# Mutating a nanobody against TrmB

The target was the sugar-specific transcriptional regulator TrmB from Haloferacales.

Target sequence: MVTTHADAANTPDAAAAEVDAETPMTQLPDGVSSPRAKLVYLYLATHGAVCEDALCDGLSMKRISLYSILKTLREAGHVEKLDGRYALV

Starting nanobody, numbered sequentially along the chain: EVQLVESGGGVVQPGGSLRLSCAASGFSVRILGAYWYRQAAGIERELIASIFGEDKIKYVDSVKGRFTISRDNSENTMYLQMNSLRAEDTGLYYCAAILIPLEDLSNIGLYWGQGTLVTVSS

Predicted structure:
């Protein structure tokens, strides 16, 4: 039996509607400049709200380094801490 | 310049299997983290599987035991093996990856594919 299909039709726009259509990359805010700060920011973007222990384990990062980066990101207004979990604002 | 390209989506019966692929192309990059997201109609996009570094793998409960994320660093390709598919698995599947350019380690970025449609229907 011959299967009827729709016309060769429109390719749907990317479902990530808030991503820049010309670059399929998440934009980093100004002031997130060091490689480690970028990594922490992007980890939170992909993993959601995460407690400090889970961040240390997930990123395989020393706690002192992670705390310093999180403090900088919080002071810059990009990360918040709620109920022991860190998340992007 | 850098692109993530998904493939492997399609129509499958309940209980069936699909293998999604996501190939990173462009300049020399290393994959730091790989992610599969799913978006069903009327629902926010959700992370369903992640692999970070060499072996830190996580799944949401609804896919645990049925889906397997993996990657092949020699081909810069990520995979999602989907078994025991259900109607509720229907949706648009996106790969995403945290990539680091080998020539400039300061340019870490999170890249997204265009999505591949999976339809599970009898």

However plausible they look, all structures and binding effects here were computed, not measured.

## Step 1: L32Y

Leu32, in the nanobody's CDR1 loop, only grazed the target's Leu39. With tyrosine there, predicted affinity fell, so the starting design remained the reference, the best design so far.

Tyr32 packed against Leu39, but the binder shifted: its Phe52 left Leu39 and its Leu110 left target Leu42. These losses may have outweighed the contacts gained.

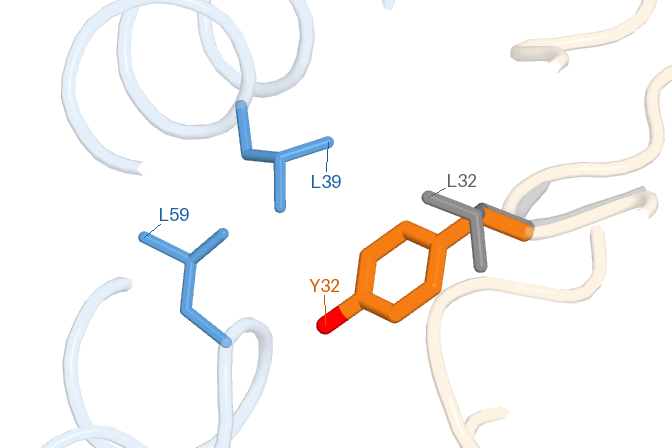
L32Y beside target Leu39 and Leu59, with the old side chain gray, the new one orange and target residues blue. Here and below, any dashes link polar atoms that lie close in one sampled model; only those that persist from model to model count as bonds in the text.

## Step 2: S106K

Ser106 in CDR3 hydrogen-bonded through its backbone to target Lys38. Relative to the reference, lysine left modelled binding about the same and was not kept.

The bond survived a shift in pose, presumably because it needed no particular side chain.

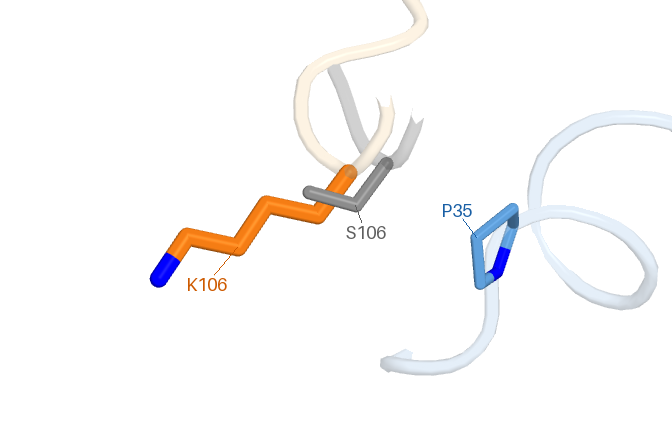
S106K beside target Pro35.

## Step 3: L32Y, Y35I and S106K

Both earlier mutations were combined with Y35I, which replaced a CDR1 tyrosine lying against target Thr46 and His47. The predicted binding outlook was positive, and this design became the reference.

Tyr32 met Leu39, Lys106 kept its backbone bond, and Ile35 touched only Thr46. In the shifted pose, binder Phe52 left Leu39, but framework Tyr37 reached Thr46, while binder Leu47 packed against His47 and Ser50 hydrogen-bonded to it. A smaller residue 35 may have let these neighbors approach, though this step alone could not assign credit.

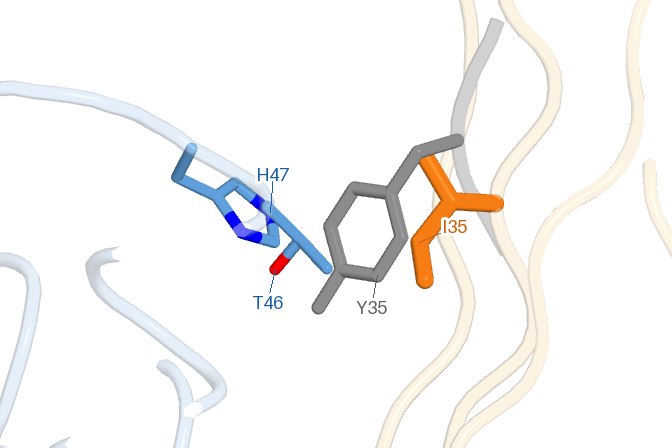
Y35I beside target Thr46 and His47.

## Step 4: I35L

Binder Ile35 rested on target Thr46. When it became leucine, expected affinity decreased.

Leu35 still touched Thr46, and binder Leu105 reached target Pro35, but binder Tyr37 lost its packing on Thr46. Leucine is isoleucine's isomer, branching farther from the backbone, so shape probably mattered.

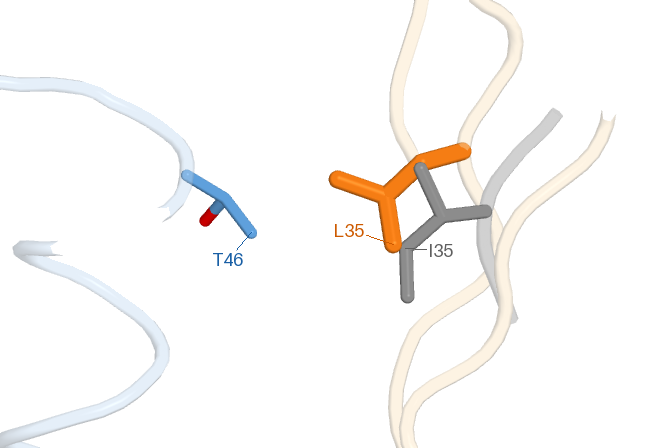
I35L beside target Thr46.

## Step 5: F52Y

Phe52 in CDR2 sat against target Tyr43, His47 and Leu59. Compared with the reference, the tyrosine variant was predicted to bind less well.

Tyr52 hydrogen-bonded to target Thr46 but lost Leu59, and binder Tyr37 no longer packed there against Thr46. The new bond apparently did not repay the lost packing.

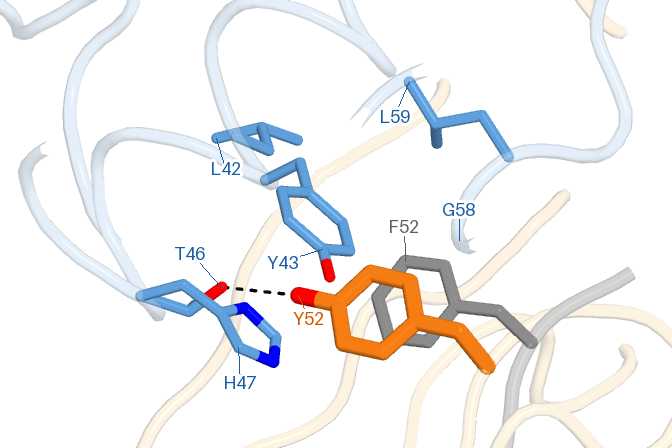
F52Y among target residues including Tyr43, Thr46, His47 and Leu59.

## Step 6: Y32V

Valine replaced binder Tyr32, which leaned on target Leu39. The computed binding outlook was negative.

Val32 still reached Leu39, but the pose moved, separating binder Tyr37, Lys56 and Ile108 from target Thr46, Asp57 and Leu39, respectively. The large ring may have steadied the binder's orientation.

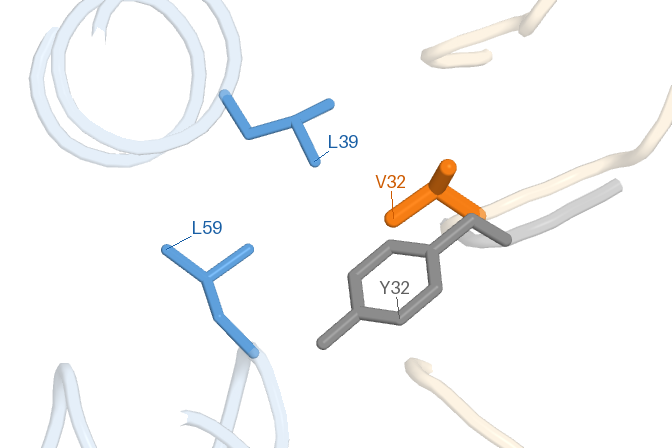
Y32V near target Leu39 and Leu59, with the old binder laid onto the new pose.

## Step 7: Y32W, F52L and I108H

Binder Tyr32 touched target Leu39; Phe52 touched Tyr43, His47 and Leu59; and Ile108 in CDR3 touched Pro35 and Leu39. With tryptophan, leucine and histidine in their places, predicted affinity dropped sharply.

No reliable binding arrangement emerged, so contacts could not explain the drop, and no single mutation could be blamed.

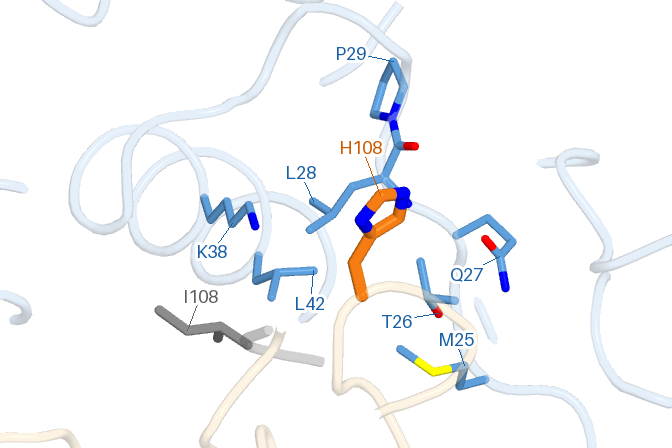
I108H near target residues including Met25, Lys38 and Leu42, with the variant laid onto the earlier design's pose.

## Step 8: Y32M

Binder Tyr32, against target Leu39, became methionine. Relative to the reference, modelled binding deteriorated.

Met32 preserved that contact and nothing changed elsewhere, leaving the result unexplained. A flexible chain may have been a poor substitute for a flat ring here.

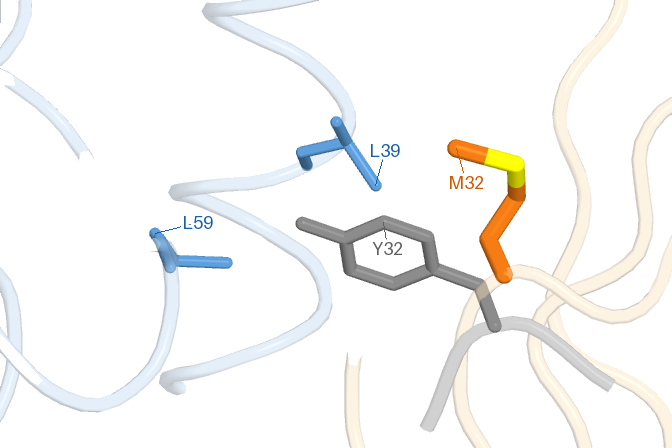
Y32M beside target Leu39 and Leu59.

## Step 9: K56N

Lys56 in CDR2 formed a salt bridge with target Asp57 and lay against Gly58. With asparagine, the predicted binding outlook was unfavorable.

Asn56 hydrogen-bonded to target Ser60 and the Asp57 backbone, while binder Phe52 lost Leu59. Neutral hydrogen bonds seemingly could not replace the charge pair.

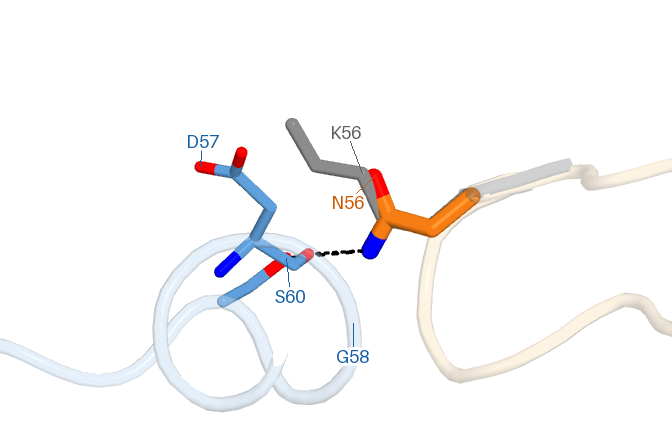
K56N beside target Asp57, Gly58 and Ser60.

## Step 10: F52W, G109E and L110I

Binder Phe52 contacted target Tyr43, His47 and Leu59. In CDR3, Gly109 brushed target Met25 and Leu42, while Leu110 paired backbones with Thr26 and packed against Thr26, Leu42 and Thr46. With tryptophan, glutamate and isoleucine substituted, expected affinity fell steeply.

The variant could not be placed with confidence. Crowding or a buried charge was conceivable, but the cause remained unresolved.

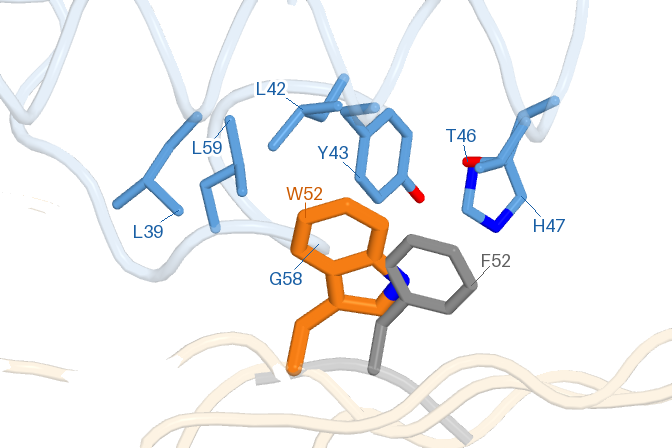
F52W among target residues including Tyr43, His47 and Leu59.

## Step 11: F52M

Binder Phe52, against target Tyr43, His47 and Leu59, became methionine. Predicted binding improved over the reference, and the mutation was carried forward.

Met52 retained Tyr43 and His47 and gave up Leu59, so added contacts did not explain the gain. A slender, flexible side chain may have fitted beside the target's rings more comfortably than phenylalanine or tyrosine.

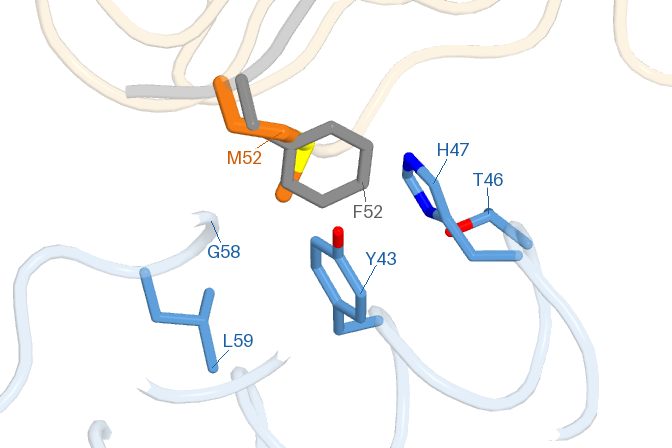
F52M among target residues including Tyr43, His47 and Leu59.

## Step 12: K106S

Binder Lys106, bonded through its backbone to target Lys38, reverted to serine. The computed binding outlook was neutral, and the reference kept lysine.

Ser106 made the same bond, again suggesting that the side chain contributed little.

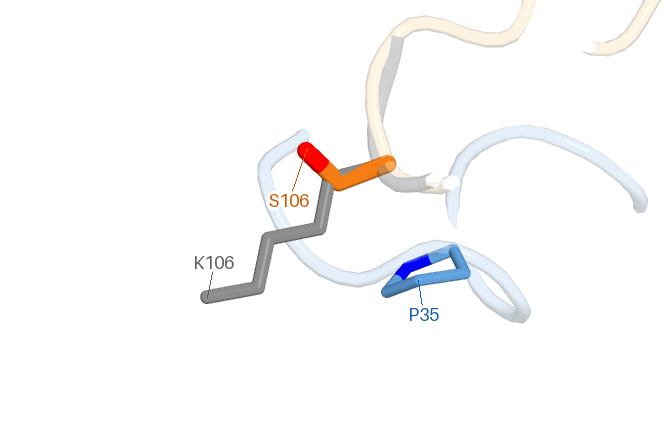
K106S beside target Pro35.

## Step 13: I35Y

Binder Ile35 touched target Thr46. With the original tyrosine restored, predicted affinity decreased greatly.

Tyr35 packed against Thr46 and His47 and hydrogen-bonded to Thr46. However, the pose shifted: binder Tyr37 lost its packing on Thr46 and its bond to that residue's backbone, and binder Leu47 left His47. The bulky ring probably gained contacts at its neighbors' expense, supporting an important role for Y35I in step 3.

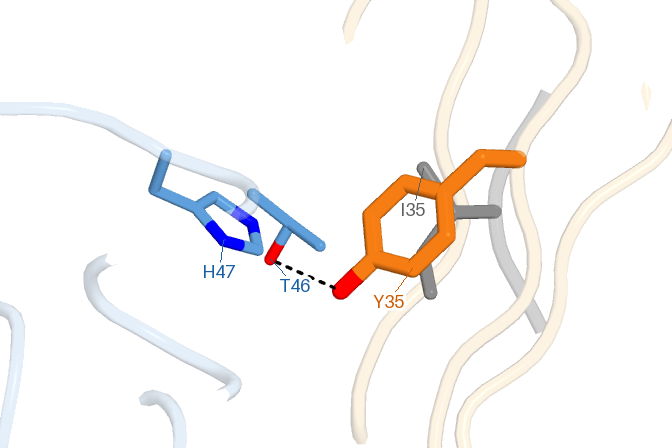
I35Y beside target Thr46 and His47.

## Step 14: I35Q

Polar glutamine replaced binder Ile35 against target Thr46. Relative to the reference, modelled binding deteriorated severely.

Gln35 still touched Thr46, and the shifted binder gained contacts with target Leu59 and Pro35. Yet its Tyr37 lost hold of Thr46 and its Ile108 left Leu39. Every replacement for Ile35 had disturbed Tyr37, suggesting that isoleucine's shape helped seat the framework.

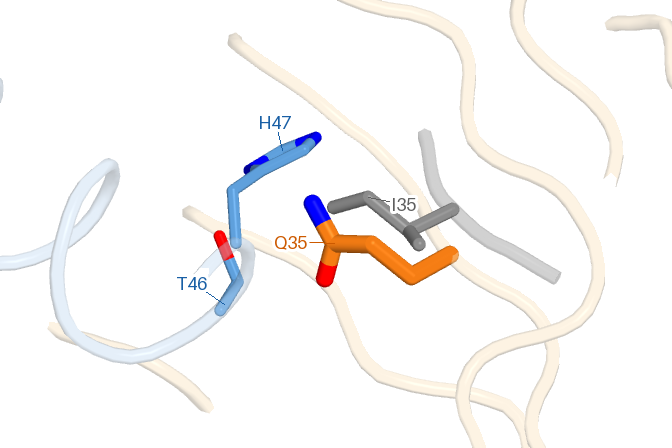
I35Q beside target Thr46 and His47.

## Step 15: P101F

Pro101 in CDR3 had no consistent contact with the target. With phenylalanine, the predicted binding outlook was favorable, and this variant became the reference.

Phe101 made no lasting contact either, although framework Gln3 gained a hydrogen bond to the backbone of target Ala21. Any effect was probably indirect, perhaps from releasing proline's constraint on the loop.

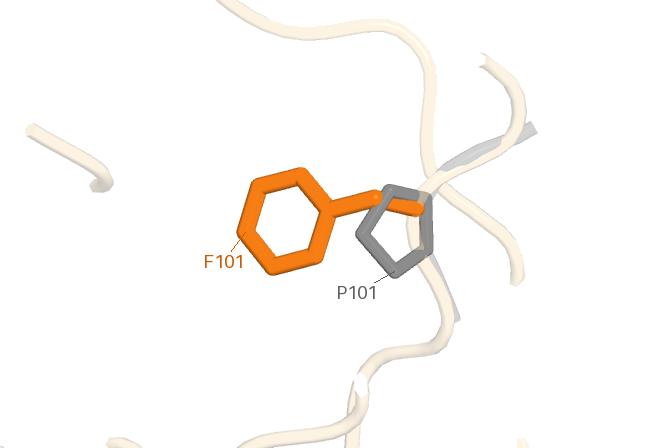
P101F, with no target residue close enough to be drawn.

## Step 16: M52F

Binder Met52 lay against target Tyr43 and His47. On its return to phenylalanine, expected affinity declined.

Phe52 touched the same residues, but the bond from binder Gln3 to target Ala21 disappeared. As in step 11, methionine seemed the better fit.

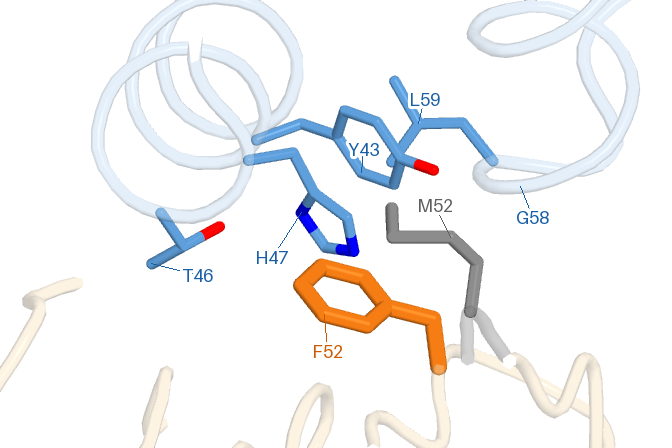
M52F among target residues including Tyr43 and His47.

## Step 17: Y32W

Binder Tyr32, now touching target Leu39 and Leu59, became tryptophan. Predicted binding stayed about level with the reference, so tyrosine was retained.

Trp32 covered the same leucines, suggesting that either large ring could serve. Binder Glu1 no longer sat near the like-charged target Glu22, without evident benefit.

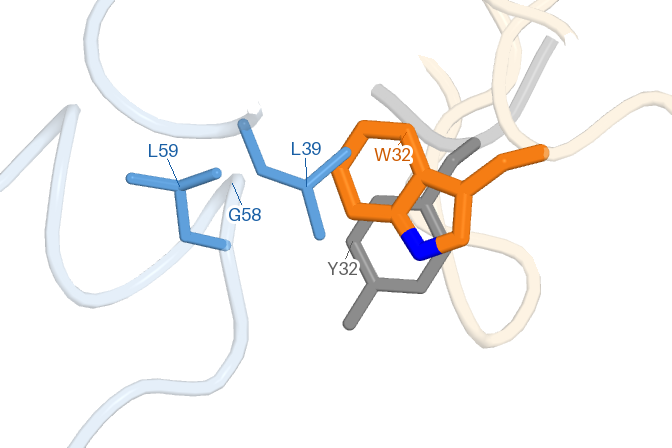
Y32W beside target Leu39, Gly58 and Leu59.

## The resulting design

The best design came from step 15 and carried L32Y, Y35I, F52M, P101F and S106K. It was predicted to bind far better than the start, with a confidently modelled interface.

Final sequence: EVQLVESGGGVVQPGGSLRLSCAASGFSVRIYGAIWYRQAAGIERELIASIMGEDKIKYVDSVKGRFTISRDNSENTMYLQMNSLRAEDTGLYYCAAILIFLEDLKNIGLYWGQGTLVTVSS

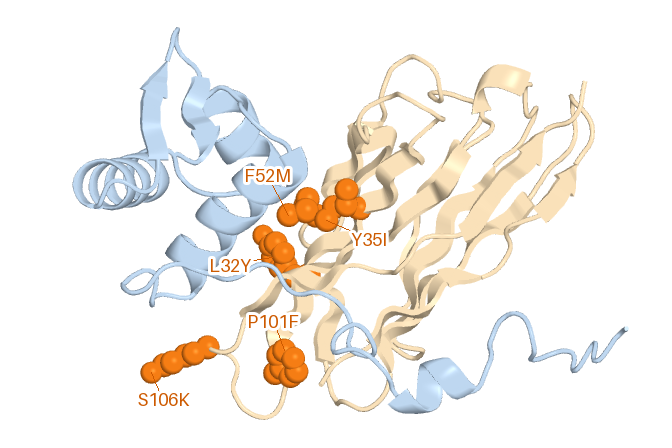
The final complex, with the target pale blue, the binder pale orange and side chains differing from the start as orange spheres.

## What TrmB wants from a binder

The predictions favored close shape matching around target Tyr43, Thr46 and His47: isoleucine at binder position 35, apparently making room for Tyr37, Leu47 and Ser50, and flexible methionine at 52. They also favored positively charged Lys56 opposite target Asp57, and a large aromatic at 32 against target Leu39 and Leu59, although tyrosine there had hurt in the starting design.

In CDR3, phenylalanine was preferred to proline at 101, while serine and lysine served equally at 106. Binder Ile108 and Leu110 supplied hydrophobic packing, and Leu110 and framework Trp112 paired backbones with target Thr26 and Pro24, though none was tested alone.

The predictions argued against leucine, tyrosine or glutamine at 35, valine or methionine at 32, phenylalanine or tyrosine at 52, and asparagine at 56. More broadly, they disfavored gaining a hydrogen bond at the cost of neighboring packing.